Side-chain swaps in a nanobody against a Thermoanaerobacteraceae protein

The target was a predicted transcriptional regulator from Thermoanaerobacteraceae.

Target sequence: MNSVGERIRYARKKNNLTIPALSKLTGLSPGNLSDLENNKSMPSSNALIKLKNALNVSIDWLLTGEMPSEVKEEEEKYSVDKSEDLLLKAIKELPEERKRDIEGYVKVCLNTTDLEKYFEEKN

Starting nanobody, numbered sequentially along the chain: EVQLVESGGGLVQPGRSLTLSCAASGSISNINAVGWYRQAPGKQRELVAAINPSGTYYADSVKGRFTISRDNAKNSIYLQMNSLRPEDTALYYCARIGGPRDNYHYWGQGTQVTVSS

The predicted pose of the binder on its target:
């Protein structure tokens, strides 16, 4: 997807929304939404906020096609491949006691002090 | 991750009413938009109704008969379906619009509504 309009359309269709539906959820007119999706205009800052909220996407992604490059990935973003994703899913299926055991084992194996600095997660 | 679980479907005669419920596993106060979708055999899944702070949307086929509502205190979204018709027969799903962060829209099991004499 190479344009703001294409990303708006993609997000809309991903949610099975028609233009009238998105119009109701954003308060933007159907004509405005059509123009935005066809790159006939750029969204105003108000339109970006409405689109972000209704479609649950970031304004950065709408405008650039890129996710924010910063620390947010450590908290919510996981750009792992499929095999690592499967391992994480399997760990999530374990009882909480076992999850704690696994975390403890990893910290021991990595000799801990580096984890605290590595995570930068103090607060 | 708040999970949404549908219930309240069943077999009803034409002209009758049903209320579908969409119960959340956690607080829904942070969810902006929620939709009720349906999929009949051999048809594509379609949005039936949606609600967010800006307003409500209804598909033309259900306008005037269906009402979507949201109760943050009960962590629930409802679809009141009045004057049911055989063509309303479908598997009904509720879903957060915009779904999980991976832009992937997970569908639950749904709740079956069958309108037949």
């Amino acid at each position: 997807m190479n344009s703001v309009g294409e990303r708006i359309r993609y997000a809309r269709k991903k949610n099975n929304l028609t233009i009238p539906a998105l119009s109701k959820l954003t308060g933007l007119s159907p004509g405005n939404l059509s123009d935005l999706e066809n790159n006939k205009s750029m969204p105003s800052s108000n339109a970006l906020i409405k689109l972000k909220n209704a479609l649950n996407v970031s304004i950065d992604w709408l405008l650039t096609g890129e996710m924010p490059s910063e620390v947010k990935e450590e908290e919510e973003k996981y750009s792992v491949d499929k095999s690592e994703d499967l391992l994480l899913k399997a760990i999530k299926e374990l009882p909480e006691e076992r999850k704690r055991d696994i975390e403890g084992y990893v910290k021991v194996c990595l000799n801990t002090t580096d984890l605290e600095k590595y995570f930068e997660e103090k607060n | 991750e708040v999970q949404l679980v549908e219930s309240g479907g069943g077999l009803v005669q034409p002209g009758r009413s049903l209320t579908l419920s969409c119960a959340a596993s956690g607080s829904i106060s942070n969810i902006n938009a929620v939709g009720w979708y349906r999929q009949a055999p051999g048809k594509q899944r379609e949005l039936v109704a949606a609600i967010n702070p800006s307003g409500t949307y209804y598909a033309d086929s259900v306008k005037g008969r269906f009402t979507i509502s949201r109760d943050n205190a009960k962590n629930s979204i409802y679809l009141q379906m009045n004057s049911l018709r055989p063509e309303d027969t479908a598997l009904y799903y509720c879903a957060r619009i915009g779904g999980p962060r991976d832009n992937y829209h997970y569908w639950g099991q749904g709740t079956q509504v069958t309108v037949s004499s």

All structures and binding outcomes here were computed, and none was measured.

1. The first candidate changed asparagine 32 to histidine, asparagine 52 to isoleucine and isoleucine 97 to tryptophan. In the parent, Asn32 (CDR1) touched target Asn53, Asn52 (CDR2) hydrogen-bonded to the backbone of target Leu25, and Ile97 (CDR3) rested against target Asn15 and Leu17. Predicted affinity was far lower, and no reliable pose emerged. Isoleucine cannot form a side-chain hydrogen bond, and tryptophan may have been too bulky.

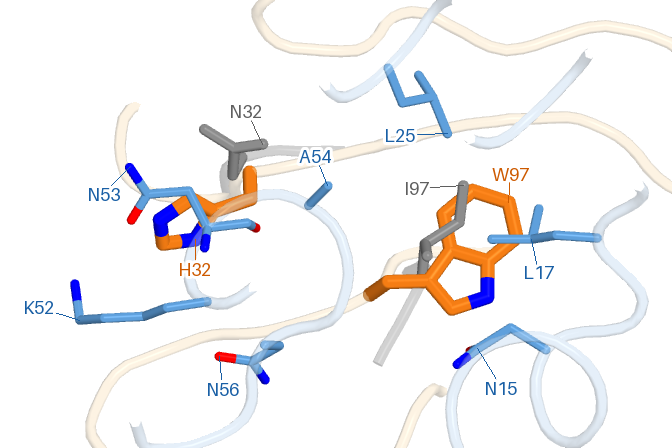
Isoleucine 97 to tryptophan and asparagine 32 to histidine, overlaid on the parent's pose near target Asn15, Leu17 and Asn53, with old side chains gray, new ones orange and target residues blue. The close-ups each come from a single predicted structure, whose polar contacts are dashed; only those that persist from model to model count as bonds in the text.

2. This candidate swapped alanine 50 to valine, isoleucine 97 to leucine and arginine 101 to leucine. Ala50 lay against target Leu25 and Ile97 against target Asn15 and Leu17, while Arg101 had no stable partner. The set was computed to be strongly unfavorable. No dependable complex was available to explain why, although these nonpolar contacts may be sensitive to shape.

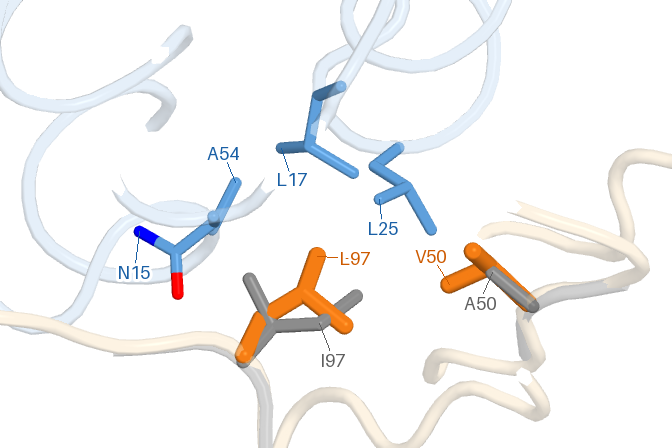
Isoleucine 97 to leucine and alanine 50 to valine, overlaid near target Asn15, Leu17 and Leu25.

3. Next came asparagine 32 to threonine, asparagine 52 to valine and glycine 98 to leucine. The asparagines contacted target Asn53 and Leu25, respectively, and the Gly98 backbone hydrogen-bonded to target Asn15. The candidate scored far below the parent and could not be placed reliably. Lost polarity at 52 or crowding at 98 may have contributed.

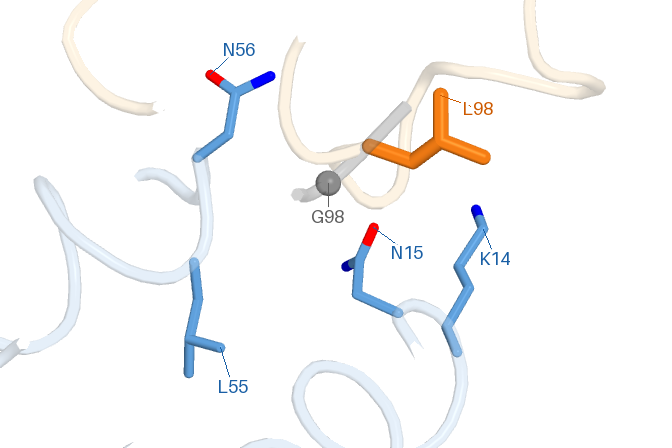
Glycine 98 to leucine, near target Lys14, Asn15, Leu55 and Asn56.

4. The swaps were asparagine 32 to aspartate, glycine 55 to tyrosine and tyrosine 57 to arginine. Asn32 touched target Asn53, Gly55 grazed target Lys24, and Tyr57 covered Pro20, Ala21 and Lys24 on a target helix. Together they were predicted to diminish binding sharply, and the pose was uncertain. Replacing an aromatic ring with a positive charge beside a lysine was one plausible cost.

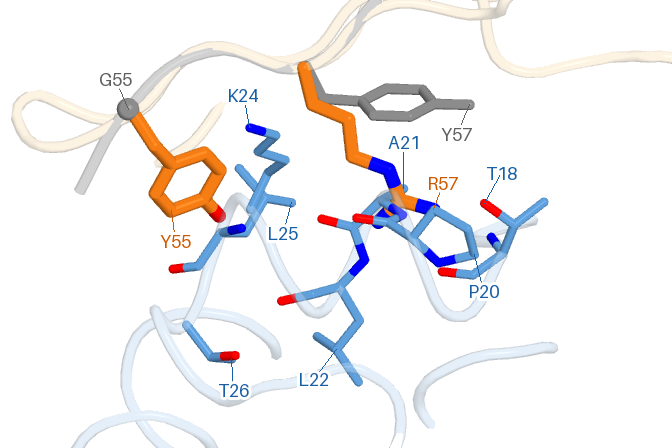
Tyrosine 57 to arginine and glycine 55 to tyrosine, overlaid near target Pro20, Ala21 and Lys24.

5. A single CDR2 swap took serine 54 to methionine. The serine only brushed target Lys24 and Leu25. The swap was predicted to be beneficial, and this candidate became the parent. Met54 reached target Leu25, Thr26 and Lys50, although framework Tyr37 lost its packing against target Asn15. The long, flexible, nonpolar side chain probably covered surface that serine could not reach.

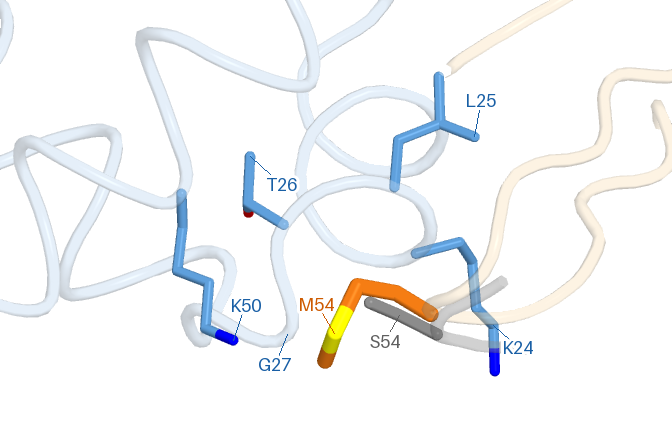
Serine 54 to methionine, near target Leu25, Thr26 and Lys50.

6. The neighboring position went from glycine 55 to glutamate. The glycine made only glancing contact with target Lys24 and Leu25. Predicted affinity was much lower. Glu55 formed a salt bridge with target Lys24, but the binder shifted, so that Asn52 and Met54 lost packing against target Leu25, and Asn32 against target Asn53. The charge pair apparently could not repay those losses.

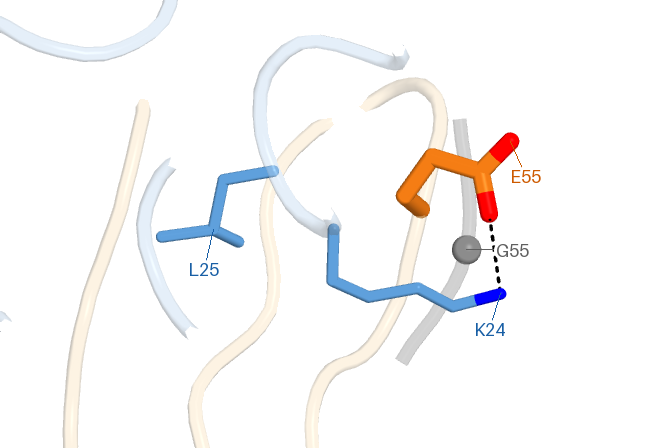
Glycine 55 to glutamate, near target Lys24 and Leu25.

7. This candidate combined methionine 54 to threonine, asparagine 103 to phenylalanine and tyrosine 106 to leucine. Met54 touched target Leu25, Thr26 and Lys50; the Asn103 backbone bonded to target Lys14; and Tyr106 hydrogen-bonded to target Asp85 and touched Lys89. The combination was computed to be unfavorable. In a shifted pose, Phe103 met target Tyr10, Lys14, Val57 and Trp61, but Thr54 kept only target Leu25 and Leu106 had no lasting contact. The losses seemingly outweighed the new aromatic packing.

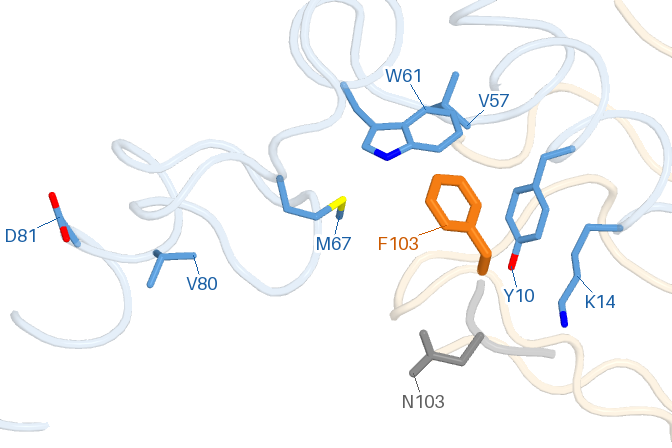
Asparagine 103 to phenylalanine, near target Tyr10, Lys14, Val57 and Trp61.

8. One CDR3 swap changed tyrosine 104 to arginine. The tyrosine hydrogen-bonded to the backbone of target Lys82 and lay against that residue and Asp85. The candidate scored below the parent. Arg104 found no stable partner, and the binder moved, bringing Met54 against target Gly27. Losing the tyrosine's contacts with little in return was the likely cost.

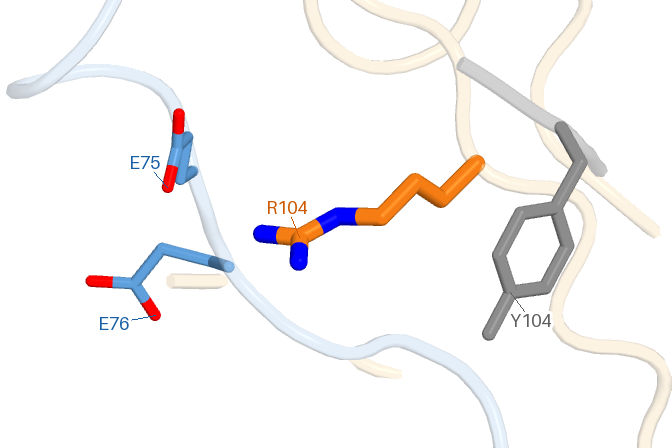
Tyrosine 104 to arginine, with the parent overlaid on the new pose and target Glu75 and Glu76 drawn.

9. The next swaps were glycine 55 to glutamine, arginine 96 to leucine and isoleucine 97 to asparagine. Gly55 skimmed target Lys24 and Leu25, Arg96 skimmed target Asn56, and Ile97 pressed against target Asn15 and Leu17. The set was predicted to be highly deleterious and gave no trustworthy pose. A polar residue at 97 may have suited the target leucine poorly, but that swap was not isolated.

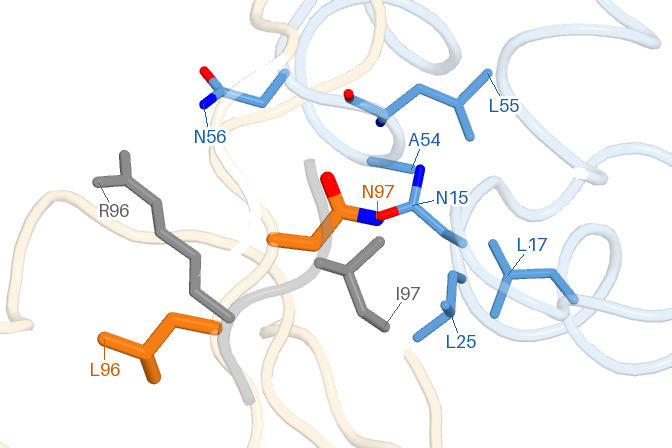
Isoleucine 97 to asparagine and arginine 96 to leucine, overlaid near target Asn15, Leu17 and Asn56.

10. This candidate changed only asparagine 52 to leucine. Asn52 both touched target Leu25 and hydrogen-bonded to its backbone. Predicted affinity was far lower, with no well-defined complex. Leucine is similar in size but lacks the amide, which suggested that the hydrogen bond mattered. The earlier candidates with isoleucine and valine here fitted that reading.

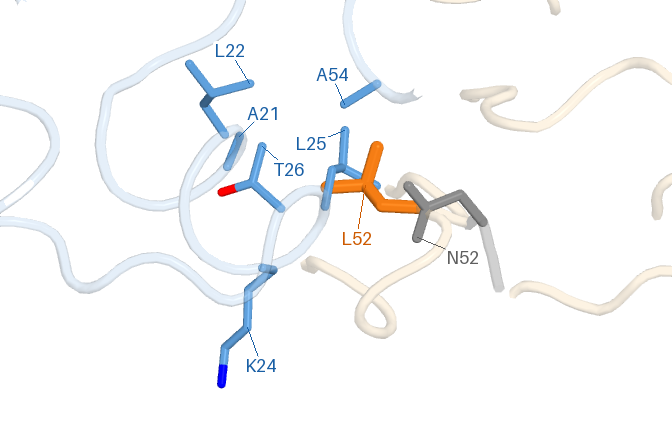
Asparagine 52 to leucine, overlaid near target Lys24, Leu25 and Thr26.

11. Three CDR3 swaps came together: glycine 98 to asparagine, arginine 101 to proline and tyrosine 104 to arginine. The Gly98 backbone bonded to target Asn15 and Asn56, Arg101 lacked a regular partner, and Tyr104 contacted target Lys82 and Asp85. The candidate scored far above the parent and replaced it. In the new pose, Asn98 kept the backbone bond to target Asn15 and reached target Asn56 with its side chain, while Pro101 lay against target Ser58 and Pro68. Ile97 gained target Leu55, Tyr37 regained packing against target Asn15, and Pro100 made a backbone bond with target Ser58. Arg104 had no stable contact and had been unfavorable alone, so the gain probably involved Asn98, Pro101 or both, perhaps through a reshaped loop.

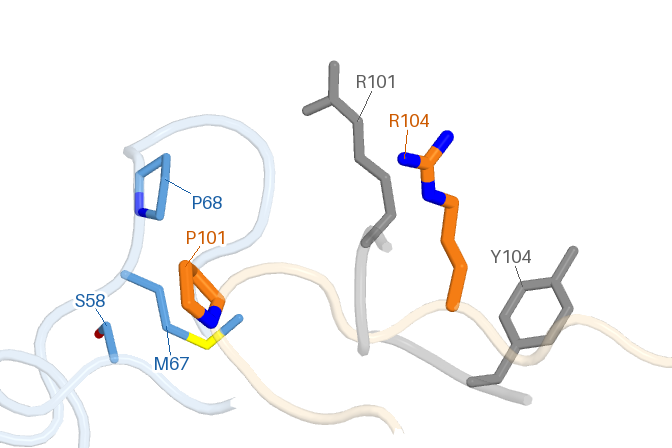
Tyrosine 104 to arginine and arginine 101 to proline, with the parent overlaid on the new pose near target Ser58, Met67 and Pro68.

12. The swaps here were methionine 54 to asparagine, aspartate 102 to glycine and histidine 105 to asparagine. Met54 touched target Leu25 and Thr26, Asp102 had no consistent contact, and His105 grazed target Lys14. They were predicted to diminish binding greatly. Asn54 and Asn105 bonded to the target backbone at Lys24 and Lys14, respectively, but the pose moved, and Asn98 and Gly99 lost their bonds to target Asn56. Less nonpolar surface at 54 or a looser CDR3 could have been responsible.

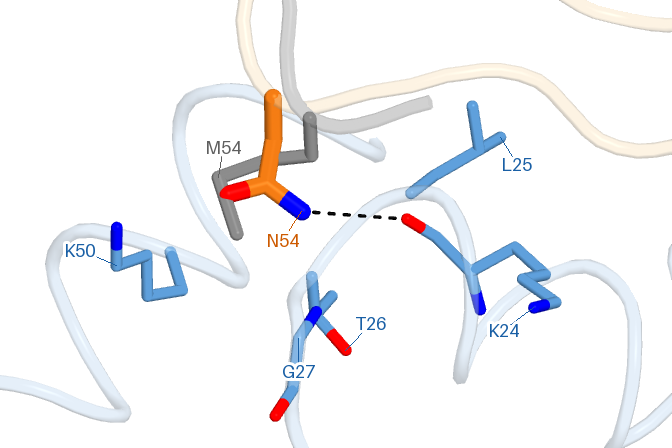
Methionine 54 to asparagine, near target Lys24, Leu25 and Thr26.

13. A CDR1 swap took asparagine 32 to serine. The asparagine rested against target Asn53. The change was predicted to be neutral, and the parent was kept. Ser32 hydrogen-bonded to the backbone of the same target residue, apparently an even trade.

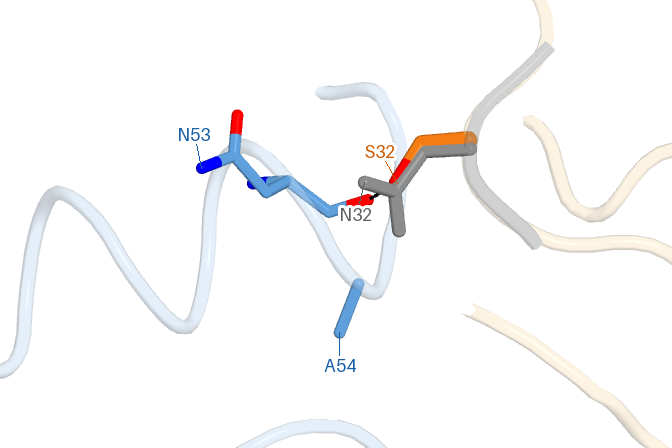
Asparagine 32 to serine, near target Asn53 and Ala54.

14. This candidate carried methionine 54 to aspartate, asparagine 98 to serine and proline 100 to glycine. Met54 contacted target Leu25 and Thr26, Asn98 bonded to target Asn15 and Asn56, and Pro100 engaged target Tyr10, Trp61 and Ser58. It was computed to be very unfavorable. The pose shifted, and Asp54 formed a salt bridge with target Lys50 but left Leu25 and Thr26. Ser98 and Gly99 lacked the bonds to target Asn56, and the Gly100 backbone bonded to target Lys14. Again a charge pair seemed a poor substitute for packing, though the swap at 98 may also have mattered.

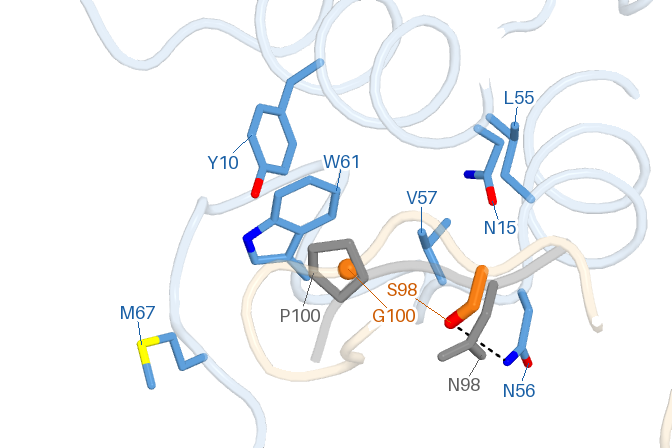
Proline 100 to glycine and asparagine 98 to serine, near target Tyr10, Asn15, Asn56 and Trp61.

15. Proline 100 to glycine was then made alone. The proline sat against target Tyr10 and Trp61 and shared a backbone bond with target Ser58. Predicted affinity was about the same, so the parent stayed. As the pose adjusted, the Gly100 backbone bonded to target Lys14 and Pro101 took over the contact with target Trp61. This apparent compensation pointed to the other swaps as the previous candidate's main problem.

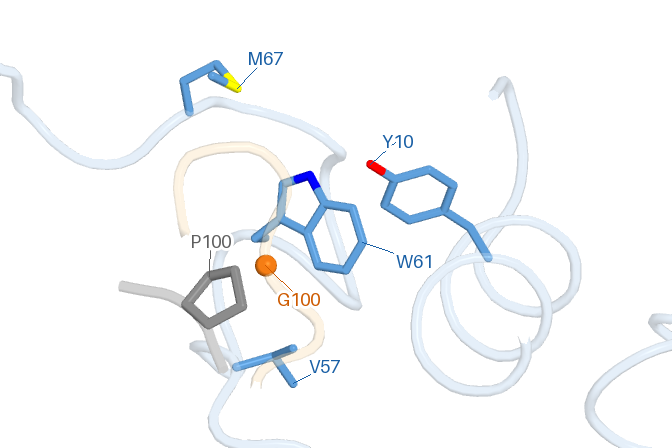
Proline 100 to glycine, near target Tyr10, Val57, Trp61 and Met67.

16. This candidate combined asparagine 52 to serine, proline 100 to asparagine and histidine 105 to asparagine. Asn52 bonded to the backbone of target Leu25, Pro100 engaged target Tyr10, Trp61 and Ser58, and His105 scarcely reached target Lys14. The swaps were predicted to boost binding and were kept. Ser52 preserved the bond to target Leu25, the Asn100 backbone bonded to target Lys14, and Asn105 bonded to target Lys14 and Asn15. The shifted pose gave up bonds to target Asn56 but brought Ala33 against target Ala54, and Pro101 against target Tyr10 and Trp61. The new polar network and packing probably helped, though no swap could be credited alone, and Asn105 had also appeared in an unfavorable candidate.

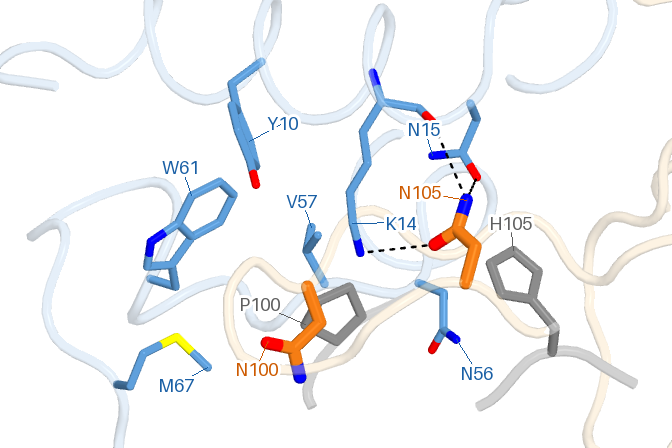
Proline 100 to asparagine and histidine 105 to asparagine, near target Tyr10, Lys14, Asn15 and Trp61.

Candidate 16 was the best overall, with a confidently modelled interface and far higher predicted affinity than the start. It carried Ser52, Met54, Asn98, Asn100, Pro101, Arg104 and Asn105.

Final sequence: EVQLVESGGGLVQPGRSLTLSCAASGSISNINAVGWYRQAPGKQRELVAAISPMGTYYADSVKGRFTISRDNAKNSIYLQMNSLRPEDTALYYCARINGNPDNRNYWGQGTQVTVSS

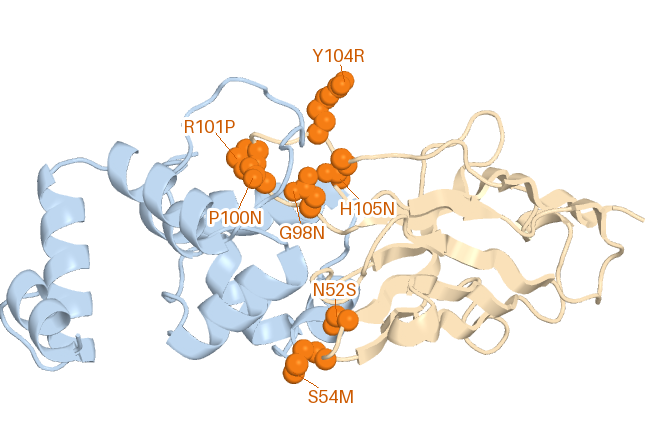
The whole final complex, with the target pale blue, the binder pale orange and side chains that differ from the start as orange spheres.

Around target Leu25, the predictions favored a small hydrogen-bonding side chain at binder position 52 and a long nonpolar one at 54, with Ala50, Gly55 and aromatic Tyr57 retained. In CDR3 they favored Ile97 against target Leu17 and Leu55, Pro101 against target Tyr10, Trp61 and Met67, and hydrogen bonds to the target's Lys14 and Asn15 from the loop backbone and Asn105, although this evidence came from combined swaps. Framework Tyr37 also held target Asn15. Binder positions 32 and 100 tolerated serine and glycine, respectively. The predictions disfavored nonpolar residues at 52, short polar ones at 54, removing Tyr104 without other CDR3 changes, and salt bridges gained at the expense of packing against target Leu25.